# Nanobody mutations against a DUF4123 domain-containing protein

The target, a DUF4123 domain-containing protein from Rhodospirillales: MPAPPTTVGEARLALVLFSGEADMKWLRILKPGFRHCFTAIESGPRWIIYNPLSHQTEIIVIEPDDFFRLVDGYKKQGLRMVSWVTKSAPLNPAPWAPYTCVEAIKRVLGIHAYRVATPWNLYNFLKKYND

The starting nanobody, numbered sequentially rather than by an antibody scheme: QVQLQESGGGLVQAGGSLRLSCAASGITSPYYIMAWYRQTPGKQRERIAIISDVLPTVYVDSVKGRFTISRDDAKNTMYLQMNSLIPEDTAVYYCNLTEYTRSGYEEFWGRGTQVTVSS

Predicted starting complex, target first:
């Protein structure tokens, strides 16, 4: 019998967040407010924070009411956010590029847009697509 | 506790428009998400749009640009404006509310309203 259809590949709601904080000093050349990106992905009643930092990748499971309080906090801090419905990624490899937070998040979202390289580029791409 | 009542479904010709409404009562938490789902016979329900105070509004690709979700907070009513309808939009449309509390979360569903798009 084939594998159960409940595996990865289901469309999921994702919240993509953009931060002005930078792990490294040289990232300060990026647009203010758009120096890092990370995502929260729904998984049943819970949310999974996927945060690809310079030194490590954070994967954190958040209970629903804790997540909503966290998101309110981000809003009050002025972080920009965009919602996305994840897509089935193309089977071909993503174009070769330096692996940044943007490259990590694009793969989570099911996007291969090769011209999208910075958090600011990603923000604009997602905003324009959702318009 | 939470109760949802859909209205506005019916028969419409392709290219036409309908506006669905979902009246909600009994909400006890400031943290909730409302959504429209649809279901065709023999297929699983599909979430097509969401709206909340916390998360940005989002649509699935199949309805983006044609459907608009909105909410009237004074009436606790969610709407789905459906334009440029095609026969593939024929389905039972369900209102959904997911309420998040300190003790967890709970989903509520309406009875559904039939939308039929004739060619």

None of these binders has been made or tested, and all structures and effects on binding are predictions.

## V to D at position 58, Y to T at position 100

Binder V58, in CDR2, rests on target L13, S83 and W84, while Y100, in CDR3, lies against target P64 and F68. How does replacing both affect the model?

Predicted affinity is far lower, and the variant has no reliable pose. Putting a charge on a largely nonpolar patch and removing an aromatic ring could each be costly.

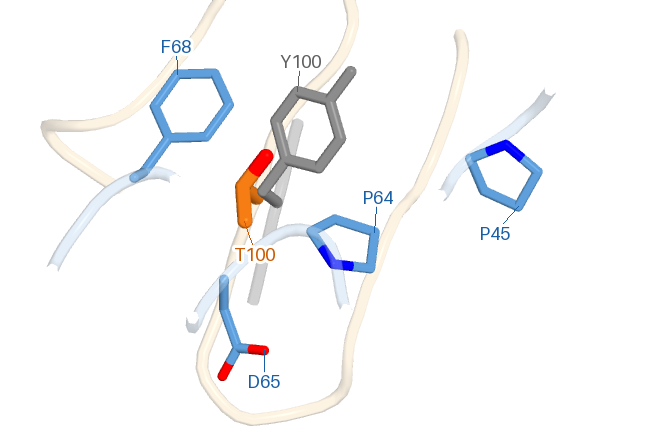
Y to T at position 100, overlaid on the parent's pose near target P64 and F68, with the old side chain gray, the new one orange and target residues blue. These views use one predicted model apiece and draw its polar contacts as dashes; the text counts only contacts that most of the models share.

## V to A at position 58

What if binder V58, which meets target L13, S83 and W84, is only shortened?

Predicted affinity is about the same, and the parent sequence stays. A58 keeps only target S83, and binder D61 loses its hydrogen bond to target Y129. Valine's extra bulk seems dispensable.

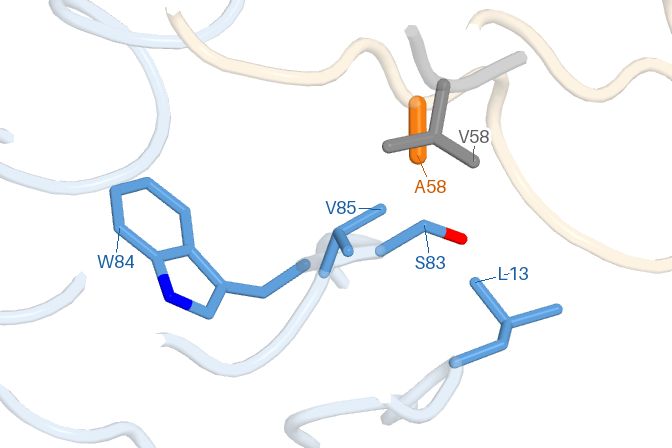
V to A at position 58, with target L13, S83, W84 and V85.

## Y to G at position 31, Y to A at 59, Y to M at 100, T to I at 101

Binder Y31, in CDR1, contacts target F68 and R69, and Y100 contacts P64 and F68. Binder Y59 and T101 only graze target V85 and D65, respectively. What do these four mutations do?

The variant is far less likely to bind, by the model, and cannot be placed with confidence. Losing two rings around target F68 is a plausible cause, though neither loss is isolated.

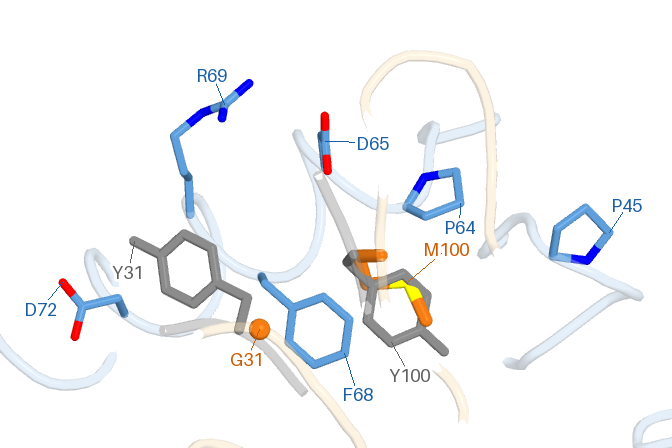
Y to M at position 100 and Y to G at 31, with target P64, D65, F68 and R69.

## I to L at position 50, L to M at 55, P to N at 56, Y to T at 105

Binder I50 touches target L13, L55 touches L15 and W47, and Y105 touches P45. Binder P56 sits on target L15, V82 and S83, with a backbone hydrogen bond to S83. How does this set fare?

It is predicted to impair binding, and the pose becomes uncertain. Proline may help hold CDR2 against the target's strand, but any of the four mutations could be responsible.

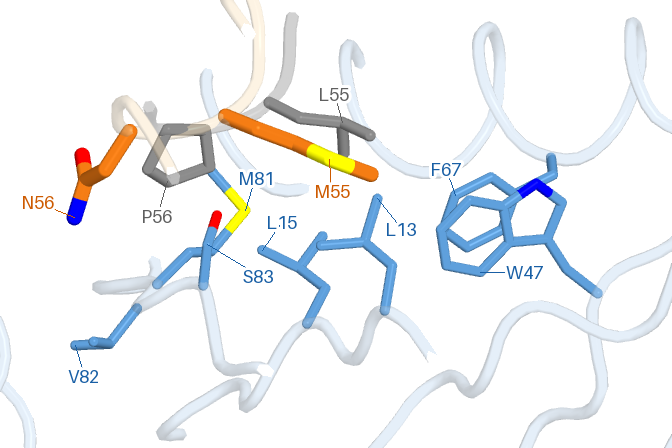
L to M at position 55 and P to N at 56, with target L15, W47, V82 and S83.

## T to R at position 101

Binder T101 brushes the acidic target residue D65. What does a positive charge do here?

Predicted affinity hardly moves, so the mutation is not kept. R101 also just brushes D65, forming no salt bridge.

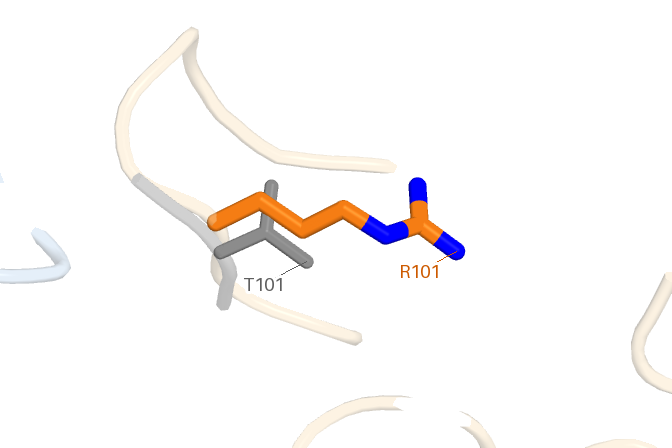
T to R at position 101, with no target residue close enough to draw.

## P to S at position 56, V to G at 58, Y to E at 100, Y to G at 105

Binder P56 and V58 lie along the target strand around S83, while Y100 covers target P64 and F68, and Y105 meets P45. What follows from changing all four?

The modelled interaction gets much weaker, leaving no dependable pose. Both loops give up nonpolar surface and probably gain flexibility, so the cost may be shared.

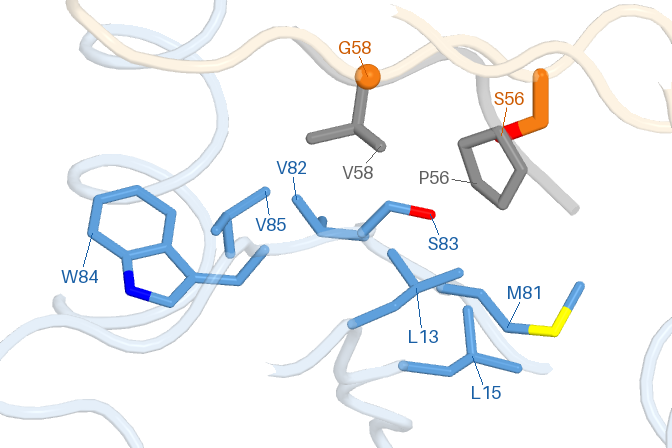
P to S at position 56 and V to G at 58, overlaid on the parent's pose near target L13, L15, S83 and W84.

## L to M at position 55

Binder L55 nestles against target L15 and W47. How does methionine alone compare?

The variant is more likely to bind, by the model, and becomes the parent sequence. M55 keeps both contacts and adds target L13, although binder P56 loses target L15. The longer, flexible chain probably fits this hydrophobic patch better. The earlier setback that included M55 therefore likely came from the accompanying mutations.

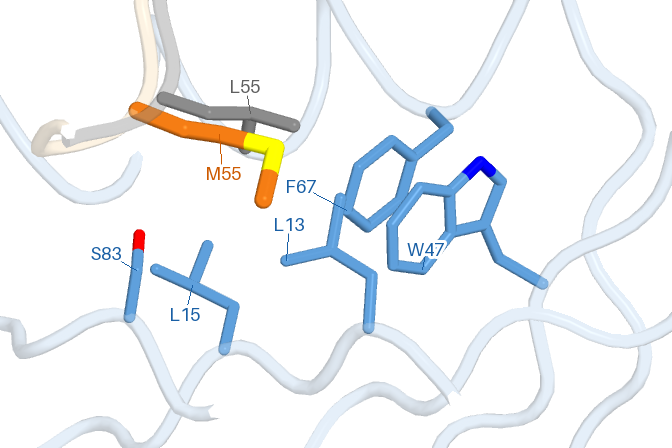
L to M at position 55, with target L13, L15 and W47.

## I to L at position 50, V to I at 58, Y to D at 100, G to D at 104

Binder I50 contacts target L13, V58 now contacts S83, W84 and V85, and Y100 contacts P64 and F68. Binder G104 has no consistent partner. Where does this combination land?

It is far inferior by the score, with no trustworthy pose. Swapping the ring at position 100 for a charge is the chief suspect. Every variant lacking Y100 has fared much worse, though always with other mutations present.

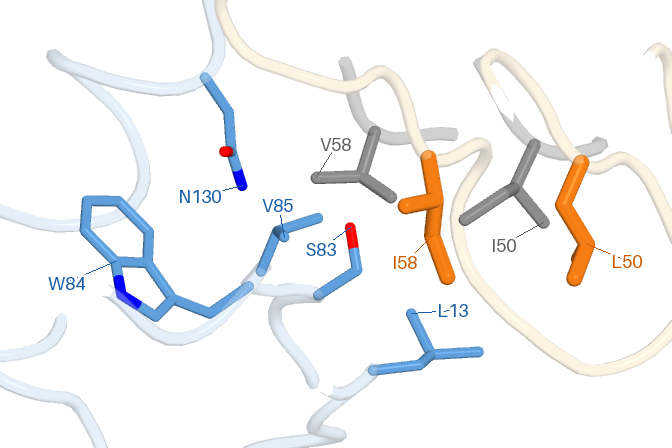
V to I at position 58 and I to L at 50, with target L13, S83, W84 and V85.

## R to K at position 102

Binder R102 sits near target R69, another positive charge. Does lysine make a difference?

The modelled interaction is essentially unchanged, and the parent sequence stands. K102 makes no lasting target contact, while binder M55 picks up target F67. Any relief from repulsion appears too small to matter.

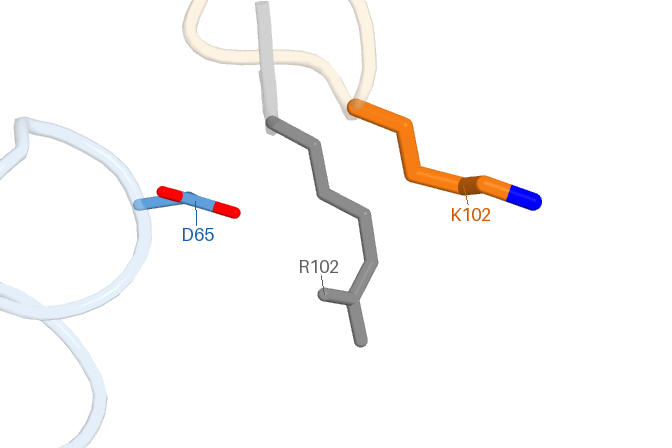
R to K at position 102, with target D65.

## I to M at position 33, G to D at position 104

Binder I33 leans on target F68, and G104 has no regular contact. What is this pair's effect?

Predicted affinity is far higher, and both mutations enter the parent sequence. M33 spans target W47 and F68, whereas D104 only skims P45 and P64. Binder Y31 gains target D65 and trades packing on R69 for a hydrogen bond. Binder V54 gains target F67, and P56 loses V82.

Methionine's reach between two aromatic rings is an attractive explanation, but D104 could also contribute by shaping CDR3.

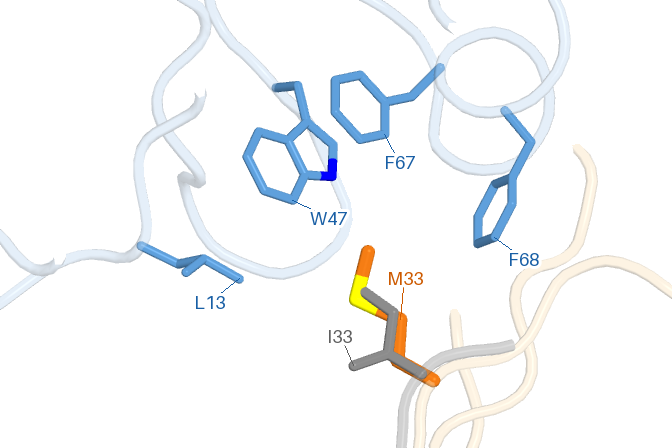
I to M at position 33, with target W47, F67 and F68.

## V to A at position 54

Binder V54 touches target F67, F68 and V71, and its backbone hydrogen-bonds to K75. How much does its side chain matter?

The variant is about level by the score and is not adopted. A54 loses target F67 and V71 but retains F68 and the hydrogen bond, which may be what counts here.

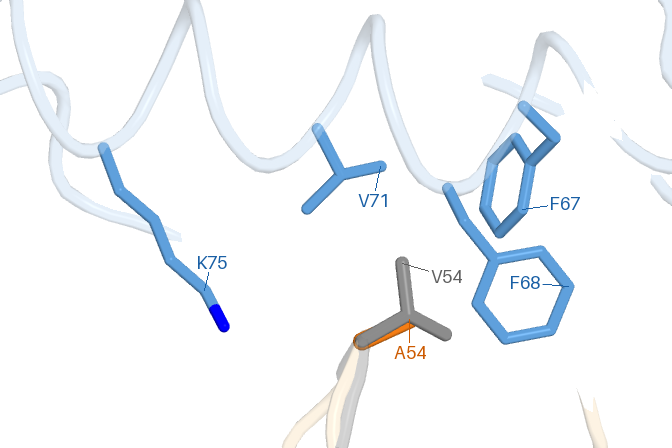
V to A at position 54, with target F67, F68, V71 and K75.

## Y to I at position 31, I to A at 50, M to A at 55, T to I at 57

Binder Y31 contacts target D65 and F68 and hydrogen-bonds to R69. Binder I50 meets target L13, M55 meets L13, L15, W47 and S83, and T57 grazes S83. How does the model respond?

These mutations are predicted to impair binding severely, and no convincing pose emerges. The two alanines probably leave the patch around target L13 underfilled, and Y31's hydrogen bond is no longer possible. Their separate costs are unknown.

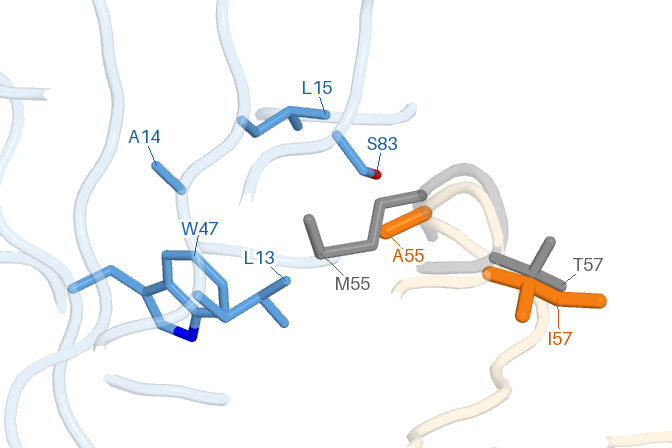
M to A at position 55 and T to I at 57, with target L13, L15, W47 and S83.

## M to W at position 34

Binder M34 makes no persistent target contact. What does a large ring do in its place?

Predicted affinity stays much the same, and the parent sequence is retained. W34 does not engage the target either.

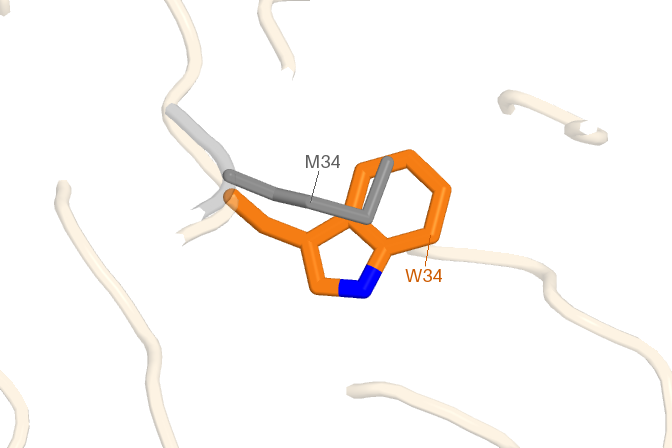
M to W at position 34, with no target residue near enough to show.

## M to W at position 34, V to A at 54, S to T at 103, E to Q at 107

Binder V54 contacts target F67, F68 and V71. The backbones of binder V54 and S103 hydrogen-bond to target K75 and R46, respectively, while binder M34 and E107 have no steady partners. What happens when all four change?

The modelled interaction gets stronger, and this variant becomes the parent sequence. Both hydrogen bonds persist, A54 packs only against target F68, and W34 and Q107 stay clear of the target. These contacts do not explain the gain. Since W34 and A54 are each neutral alone, it may come from T103, Q107 or the combination.

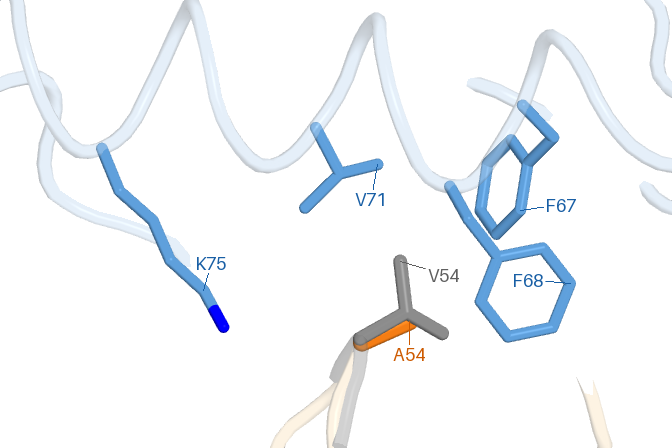
V to A at position 54, with target F67, F68, V71 and K75.

## Y to F at position 31, T to Y at position 103

Binder Y31 lies on target D65 and F68 and hydrogen-bonds to R69, while the backbone of T103 bonds to target R46. How does this pair compare?

The variant is about as likely to bind, by the model, and neither mutation is kept. F31 packs against target D65, F68 and R69 without the hydrogen bond. Y103 keeps its backbone bond and adds target E63. Either both changes are minor or they offset each other.

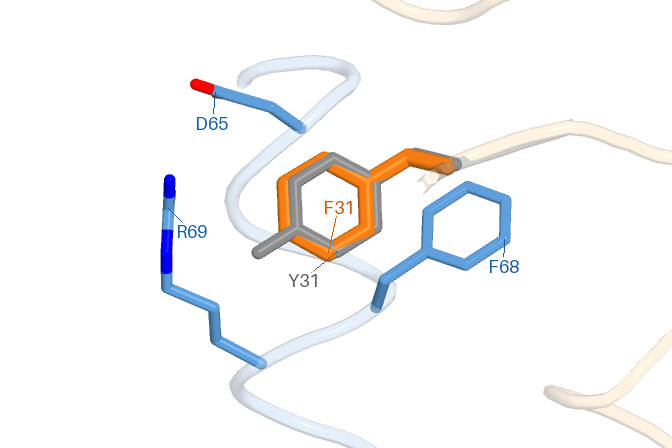
Y to F at position 31, with target D65, F68 and R69.

## What the target wants from a binder

The best design, with far higher predicted affinity than the start and a confidently modelled interface, carries M33, W34, A54, M55, T103, D104 and Q107: QVQLQESGGGLVQAGGSLRLSCAASGITSPYYMWAWYRQTPGKQRERIAIISDAMPTVYVDSVKGRFTISRDDAKNTMYLQMNSLIPEDTAVYYCNLTEYTRTDYEQFWGRGTQVTVSS

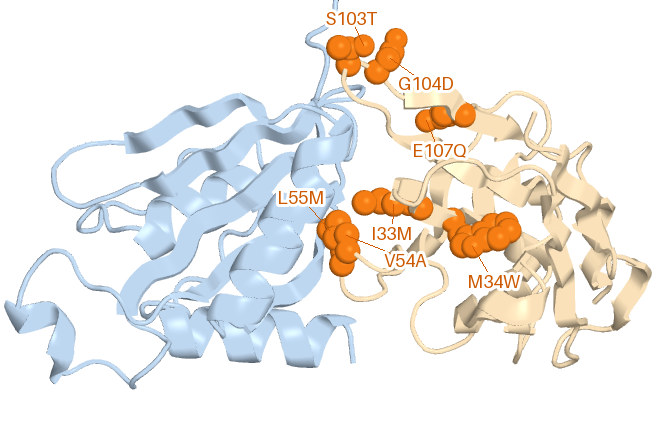
The final complex, with the target pale blue, the binder pale orange and side chains that differ from the start as orange spheres.

The predictions favor long, flexible, nonpolar side chains against target L13, L15, W47, F67 and F68. Methionine at binder position 55 has the most direct support, while methionine at 33 is supported only alongside D104. They also favor keeping rings at binder positions 31 and 100 next to target F68, along with I50 and P56, although none of these is changed alone.

Polar contacts complete the modelled interface. The binder's backbone hydrogen-bonds to target K75 from positions 53 and 54, to S83 from 56, to D65 from 101 and to R46 from 103. Framework residues R47 and D61 form salt bridges with target E42 and K87, and binder K64 meets target Y129 and N130. In the final model, binder R102 also pairs with target D65 and D66.

Alanine at binder position 54 or 58 appears tolerated, and a positive charge at 101 brings no predicted gain. The predictions argue against combinations that remove Y100, replace P56 with a polar residue, or shrink the side chains facing target L13 and L15 together.